A nanobody against the glutaredoxin-like protein NrdH of Nocardia

A methionine on a helix of Nocardia NrdH is the landmark of this site, with strands and loops of the target lying alongside. Every structure and binding outcome described here is computed, and none is measured.

Target sequence: MTAPKITVYGKPACPGCAMTTKRLDALGVPYTYRDITTDPAAYDTVRMLGYQAVPVVVAGDIHFGGGFRNNELKQLASTFHTAPDITALERAAEKYLMGEDAA

Starting nanobody: EVQLVESGGGLVQPGGSLRLSCAASGRTSGILYMGWFRQAPGKGRELVASINWDGASTYYPDSVEGRFTISRDNAKRMVYLQMNSLRAEDTAVYYCAALVLTPSGRLTFYWGQGTQVTVSS

Predicted starting complex, target first:
């Protein structure tokens, strides 16, 4: 079983992009990062897929995004047969997204 | 590995219509999206229409919404762009594009050579 190549499309000063890459790092999921502000082909890809905002995550023919997508990231991570204890990481990420740390 | 050939460009007066065609050949089974981009002199290339296969979903930027329509005939491996109510600012080279999932799992673009559309009063 070969895990798909994963690409994260993002830009500078993008909190959702930062959360997405942090989440993938914590889940042990390798990815390539493409910056849509410096890579015209990356920008064209995001728009062609129908997104108006980053982050966008692409894994083969599956894609999701337009913002931080925690549930989809967890599902993607299951394909790598890696099982860190992500419960604590999920609670920290949920606290961040729920605004408990946003003050 | 995918070859795209555009046709249908030309000279038209403001308010007129043109229909562009794009014939796809080669290894077309991996195409996920087809679309049209345009590039005016001295400007960057911009998407003007895209279509996916799964939901027949289409996208248009505001500058062409309501005037341009993308469509696809899967049996003929053709993609069309109907352009109505043309304006001088629509003058550009129009490129057909395919976004393809390669066997290695990467998304890559294939481009046609372009067809000139000139809207001149």
């Amino acid at each position: 079983m070969t895990a798909p190549k994963i690409t994260v499309y993002g830009k500078p000063a993008c909190p959702g992009c930062a959360m997405t890459t942090k989440r993938l790092d914590a889940l042990g999921v390798p990815y390539t990062y493409r910056d849509i502000t410096t890579d015209p082909a990356a920008y064209d890809t995001v728009r062609m897929l129908g997104y108006q905002a980053v982050p966008v995550v692409v894994a083969g023919d599956i894609h999701f995004g337009g913002g931080f997508r925690n549930n989809e990231l967890k599902q993607l991570a299951s394909t790598f047969h890696t099982a860190p204890d992500i419960t604590a990481l999920e609670r920290a990420a949920e606290k961040y997204l729920m605004g408990e740390d946003a003050a | 590995e995918v070859q795209l050939v555009e046709s249908g460009g030309g000279l038209v007066q403001p308010g007129g219509s043109l229909r562009l065609s794009c014939a796809a050949s080669g290894r077309t089974s991996g195409i996920l999206y087809m679309g049209w981009f345009r590039q005016a002199p001295g400007k960057g290339r911009e998407l003007v229409a895209s279509i996916n296969w799964d939901g027949a979903s289409t996208y248009y930027p505001d500058s062409v919404e309501g005037r341009f329509t993308i469509s696809r005939d899967n049996a003929k491996r053709m993609v069309y762009l109907q352009m109505n109510s043309l304006r001088a600012e629509d003058t550009a080279v129009y490129y057909c594009a395919a976004l393809v999932l390669t066997p290695s799992g990467r998304l890559t673009f294939y481009w046609g050579q372009g067809t000139q559309v000139t809207v001149s009063s």

Numbering runs sequentially along each chain and follows no antibody scheme. In the starting model, binder Y33, F37, L47, L99 and F109 surround that methionine, target M48, while binder L101 and L107, in CDR3, reach a neighbouring strand and loop. Each mutant carries one substitution in the running best, initially the starting nanobody, and is compared with it.

1. L107→N replaces a CDR3 leucine that rests against target V58, on a strand. The substitution is expected to weaken binding greatly. The mutant has no reliably modelled position on the target, so its contacts are unknown. A polar amide is probably a poor partner for the hydrocarbon side chain of valine.

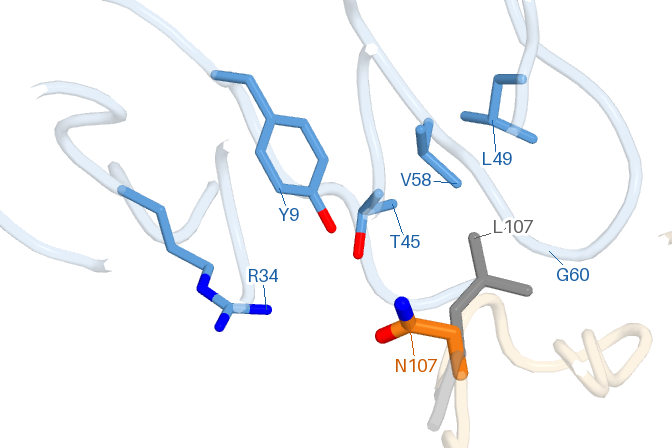
L107→N overlaid on the earlier pose near target Y9, T45, L49 and V58, with the old side chain gray, the new one orange and target residues blue. Here and below, any dashes link polar atoms that lie close in one sampled model; only those that persist from model to model count as bonds in the text.

2. F109→Y adds a hydroxyl to a CDR3 ring that lies against D44, T45 and M48 of the target helix. The likely effect is that binding gets much weaker. No trustworthy pose emerges. The ring may sit too snugly to accept an extra atom, especially one that needs a hydrogen-bond partner.

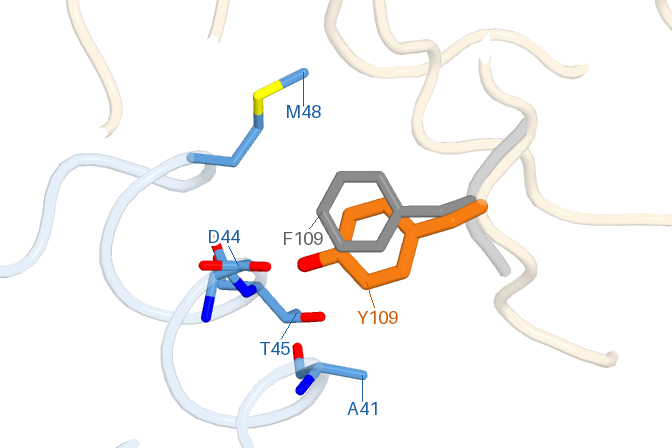
F109→Y overlaid on the earlier pose beside target A41, D44, T45 and M48.

3. L101→R alters a CDR3 leucine touching target loop residues G60 and D61. This mutant is predicted to bind the target more loosely. Its placement is uncertain, so there is no evidence of a salt bridge to D61. A nearby acid apparently does not compensate for exchanging a compact nonpolar side chain for a long, charged one.

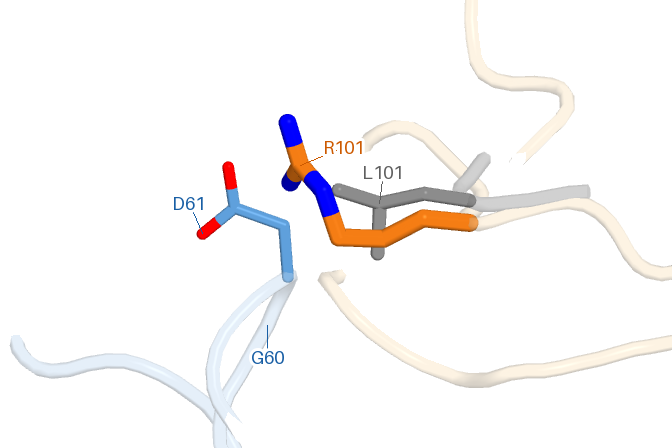
L101→R overlaid on the earlier pose beside target G60 and D61.

4. G55→S changes a CDR2 glycine that has no consistent contact with the target. With this substitution, the complex is predicted to form more readily. The serine makes no lasting contact either, so the interface does not explain the gain, though a less flexible loop might. G55→S joins the running best.

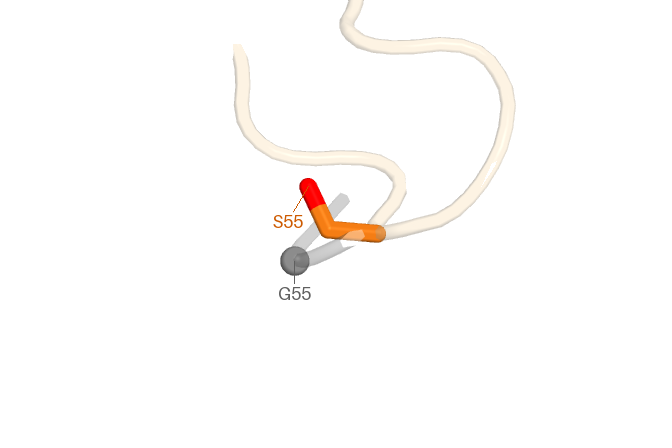
G55→S with the previous binder overlaid on the new pose and no target residue near enough to draw.

5. S50→N enlarges a CDR2 serine that nestles against target M48 and hydrogen-bonds to its backbone. Once it is introduced, the nanobody becomes a weaker binder in the model. Asparagine keeps the backbone bond but not the close packing, and binder Y59 loses its hydrogen bond to target R47. The larger amide probably fits this spot less well.

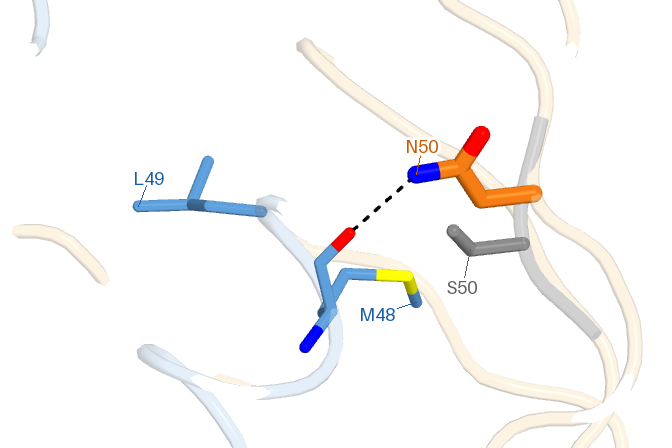
S50→N beside target M48 and L49.

6. F109→Y is tried again, now with S55 present, at the ring that meets target D44, T45 and M48. For this mutant, the predicted strength of binding shrinks sharply. Once more the model cannot settle on a pose, which suggests that the difficulty lies with the hydroxyl and is independent of the change in CDR2.

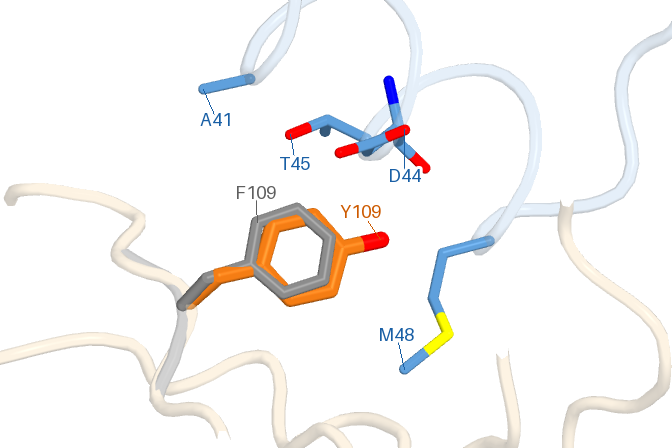
F109→Y in the S55 binder, overlaid on the earlier pose beside target A41, D44, T45 and M48.

7. F109→I exchanges the same ring, lying on target D44, T45 and M48, for a smaller branched side chain. The substitution is expected to improve binding. Isoleucine retains D44 and M48, while binder L99 and L107 take over contact with T45. Binder A97 now reaches M48, and binder Y33 lets go of it. Removing bulk seems to let the neighbours close around the helix. F109→I is carried forward.

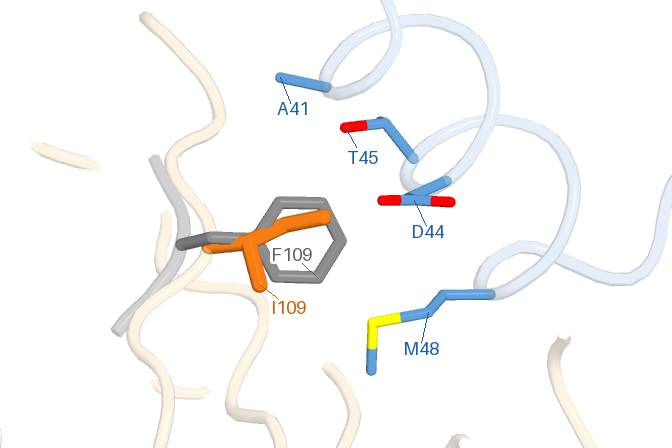
F109→I beside target A41, D44, T45 and M48.

8. Y33→F removes the hydroxyl from a CDR1 tyrosine that leans on target L49 and hydrogen-bonds to target H63. The likely effect is that binding gets far weaker. Phenylalanine touches both residues but cannot make the bond. Since the ring remains, the hydroxyl's link to the histidine is probably what matters.

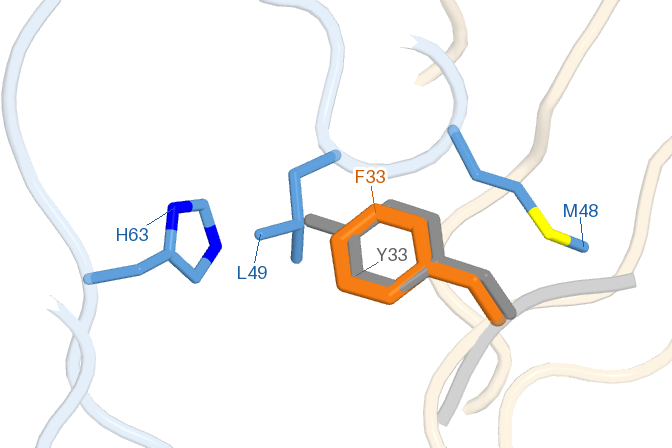
Y33→F beside target M48, L49 and H63.

9. L107→Y puts an aromatic ring in place of the leucine now touching target T45 and V58. The mutant is predicted to bind much more loosely. Tyrosine keeps V58 and hydrogen-bonds to the backbone of target G60, but leaves T45. Binder I109 also loses target M48, and binder Y59 its bond to target R47. Together with the asparagine result, this suggests a need for both leucine's size and its nonpolar character.

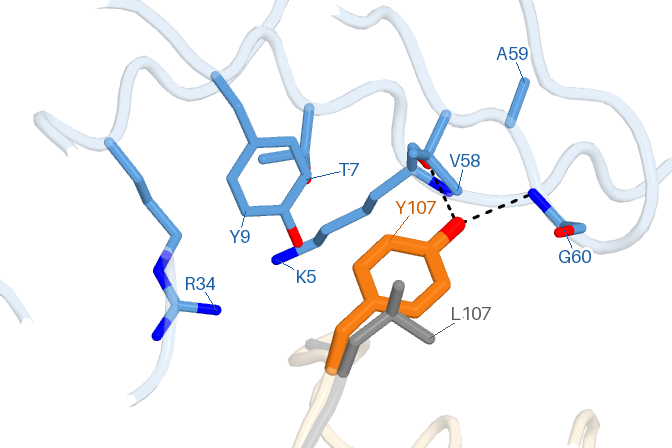
L107→Y with the previous binder overlaid on the new pose, near target K5, Y9, V58 and G60.

10. L101→Y replaces the leucine that, in the running best, sits against target G60. With this substitution, the complex is predicted to form far less readily. Tyrosine stays on G60 and adds a hydrogen bond to the backbone of target K5, while binder Y33 regains target M48. These additions do not explain the decline. Like arginine, tyrosine may simply be too large or polar here.

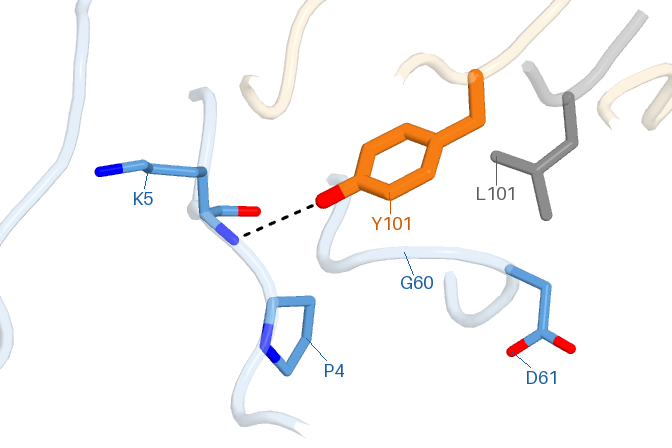
L101→Y beside target P4, K5, G60 and D61.

11. I109→L moves the branch point of the side chain that contacts target D44 and M48. Once it is introduced, the nanobody is modelled as a weaker binder. Leucine touches only D44, and binder L107 slips off target T45, although binder Y33 returns to M48. The two isomers are similarly hydrophobic, so shape is the probable cause.

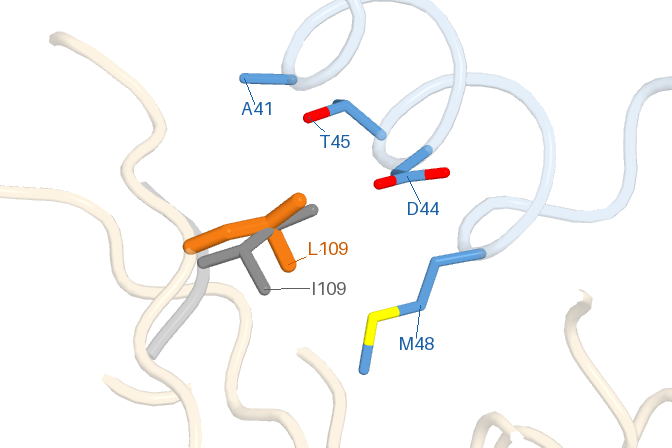
I109→L beside target A41, D44, T45 and M48.

12. R106→D reverses the charge of a CDR3 arginine lying near another positive residue, target R34. For this mutant, the predicted strength of binding grows. The aspartate settles against target K5 and forms a salt bridge with it. Relief of repulsion and the new attraction may both contribute, and this one substitution cannot separate them. R106→D enters the running best.

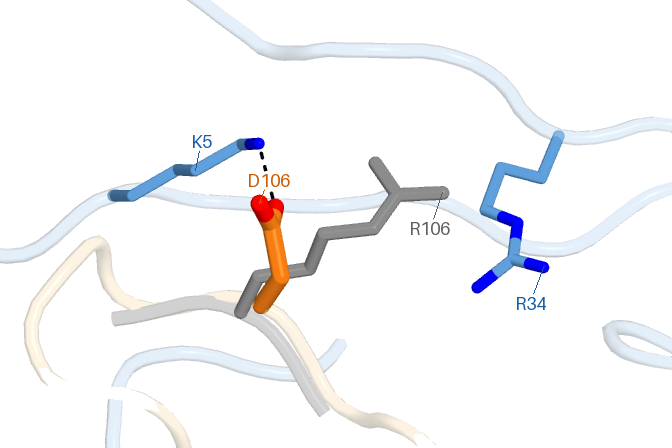
R106→D beside target K5 and R34.

13. G30→S changes a CDR1 glycine with no persistent target contact. The substitution is expected to leave binding about as it is. Serine also stays clear of the target, so replacing a loop glycine is evidently no general recipe for improvement. The running best keeps G30.

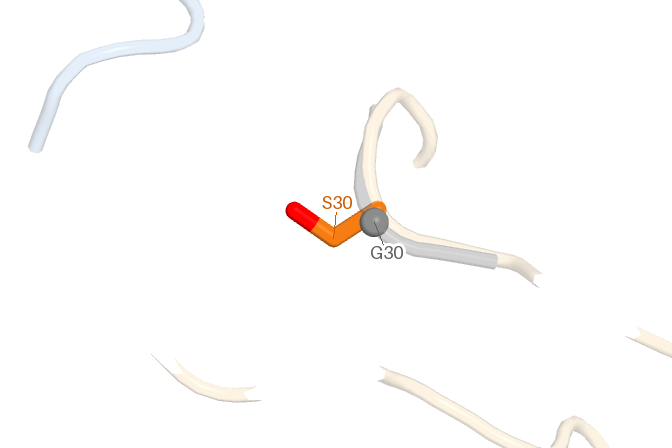
G30→S with the previous binder overlaid on the new pose and no target residue near enough to draw.

14. G35→Y places a large ring at a CDR1 position that only grazes target M48. The likely effect is that binding gets much weaker. The model finds no dependable arrangement for the complex. Glycine's lack of a side chain probably leaves room for the methionine, room that tyrosine would take away.

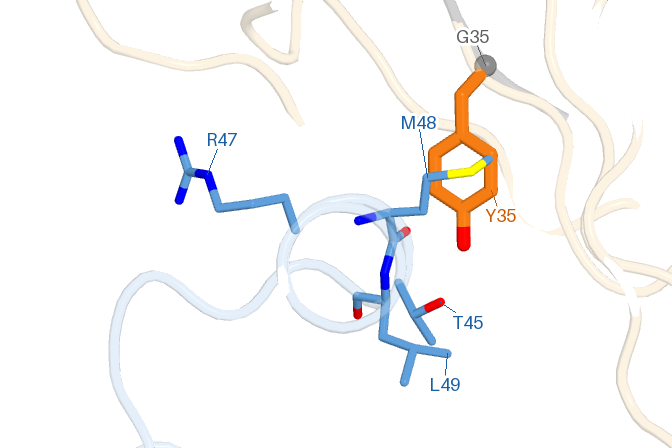
G35→Y overlaid on the earlier pose beside target T45, R47, M48 and L49.

15. T108→E puts a negative charge at a CDR3 position that does not regularly meet the target. This mutant is predicted to bind much like the running best, and T108 stays. Glutamate finds no partner, unlike the aspartate at binder position 106. Binder Y59 loses its hydrogen bond to target R47, which suggests that this bond alone counts for little.

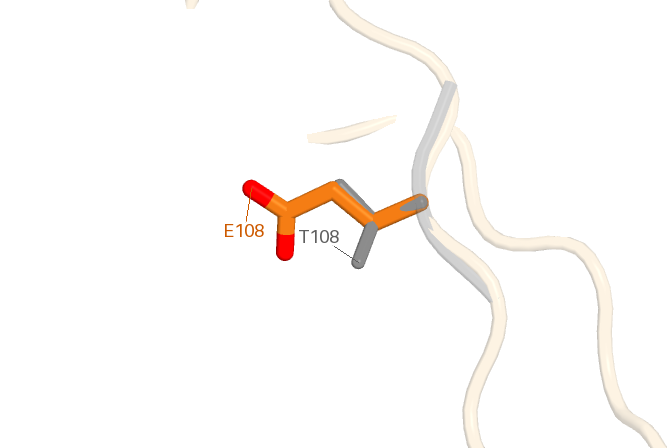
T108→E with the previous binder overlaid on the new pose and no target residue near enough to draw.

16. Y33→L removes both ring and hydroxyl from the residue that touches target L49 and bonds to target H63. With this substitution, the complex is predicted to form much less readily. Leucine contacts target M48 and L49 but not H63, and binder I109 loses M48. As with phenylalanine, nonpolar contact seems unable to replace the hydrogen bond.

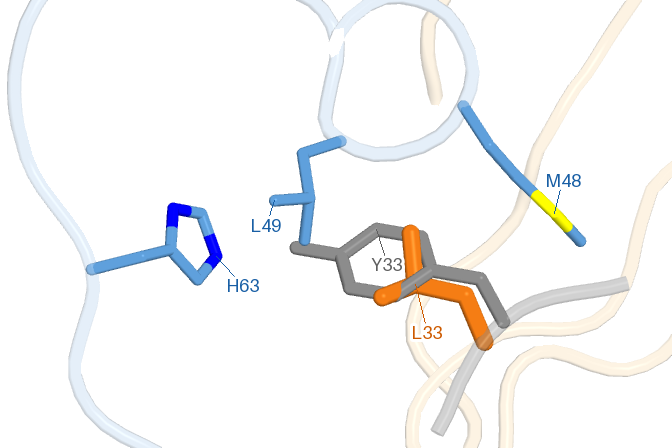
Y33→L beside target M48, L49 and H63.

17. M34→Y enlarges a CDR1 residue that just brushes target M48. Once it is introduced, the nanobody is predicted to be neither a tighter nor a weaker binder, and M34 is retained. Tyrosine's contact is equally marginal. This side chain probably points away from the interface, which would explain why a ring is tolerated here but not at binder position 35.

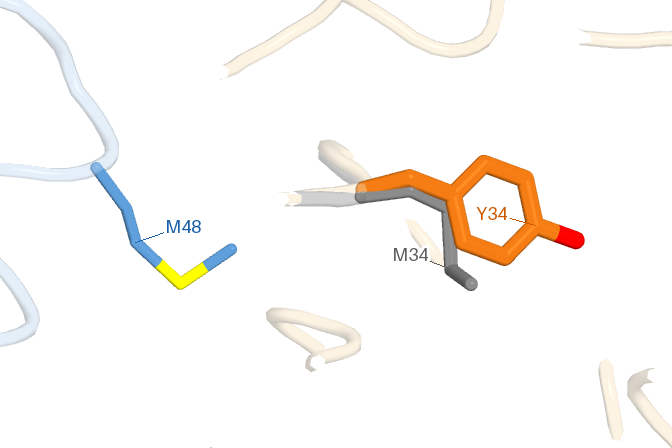
M34→Y beside target M48.

The best design overall is mutant 12, which carries G55→S + F109→I + R106→D. It is predicted to bind far more strongly than the starting nanobody, and its interface is modelled with confidence.

Final nanobody: EVQLVESGGGLVQPGGSLRLSCAASGRTSGILYMGWFRQAPGKGRELVASINWDSASTYYPDSVEGRFTISRDNAKRMVYLQMNSLRAEDTAVYYCAALVLTPSGDLTIYWGQGTQVTVSS

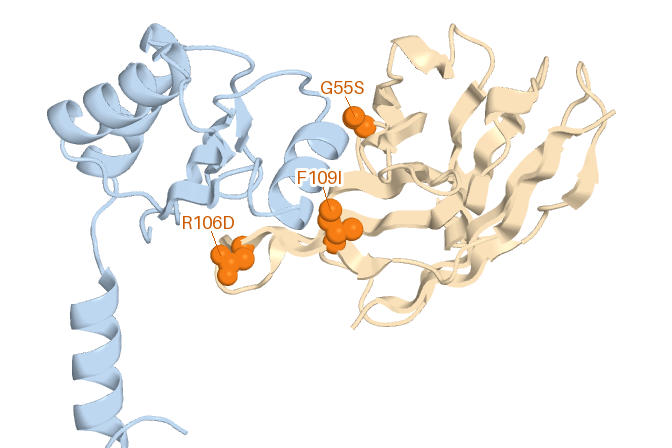
The whole final complex, with the target pale blue, the binder pale orange and the side chains that differ from the start as orange spheres.

The predictions favor a close-fitting, mostly nonpolar cradle for target M48, formed by binder F37, L47, A97, L99 and I109. They favor glycine at binder position 35, apparently to leave space, and a small serine at 50 to bond to the methionine's backbone. At binder position 109, isoleucine is preferred to phenylalanine or leucine, and tyrosine is strongly disfavored.

Around this core, the predictions favor tyrosine at binder position 33 to bond to target H63, leucine at 107 against target T45 and V58, and leucine at 101 against target G60 and D61. Aspartate at binder position 106 suits the positive patch of target K5 and R34, while serine at 55 helps for reasons the contacts do not reveal. The changes to avoid are losing the hydroxyl at 33, placing positive charge at 106, and putting larger or more polar side chains in the fitted nonpolar positions, even when they offer a new hydrogen bond.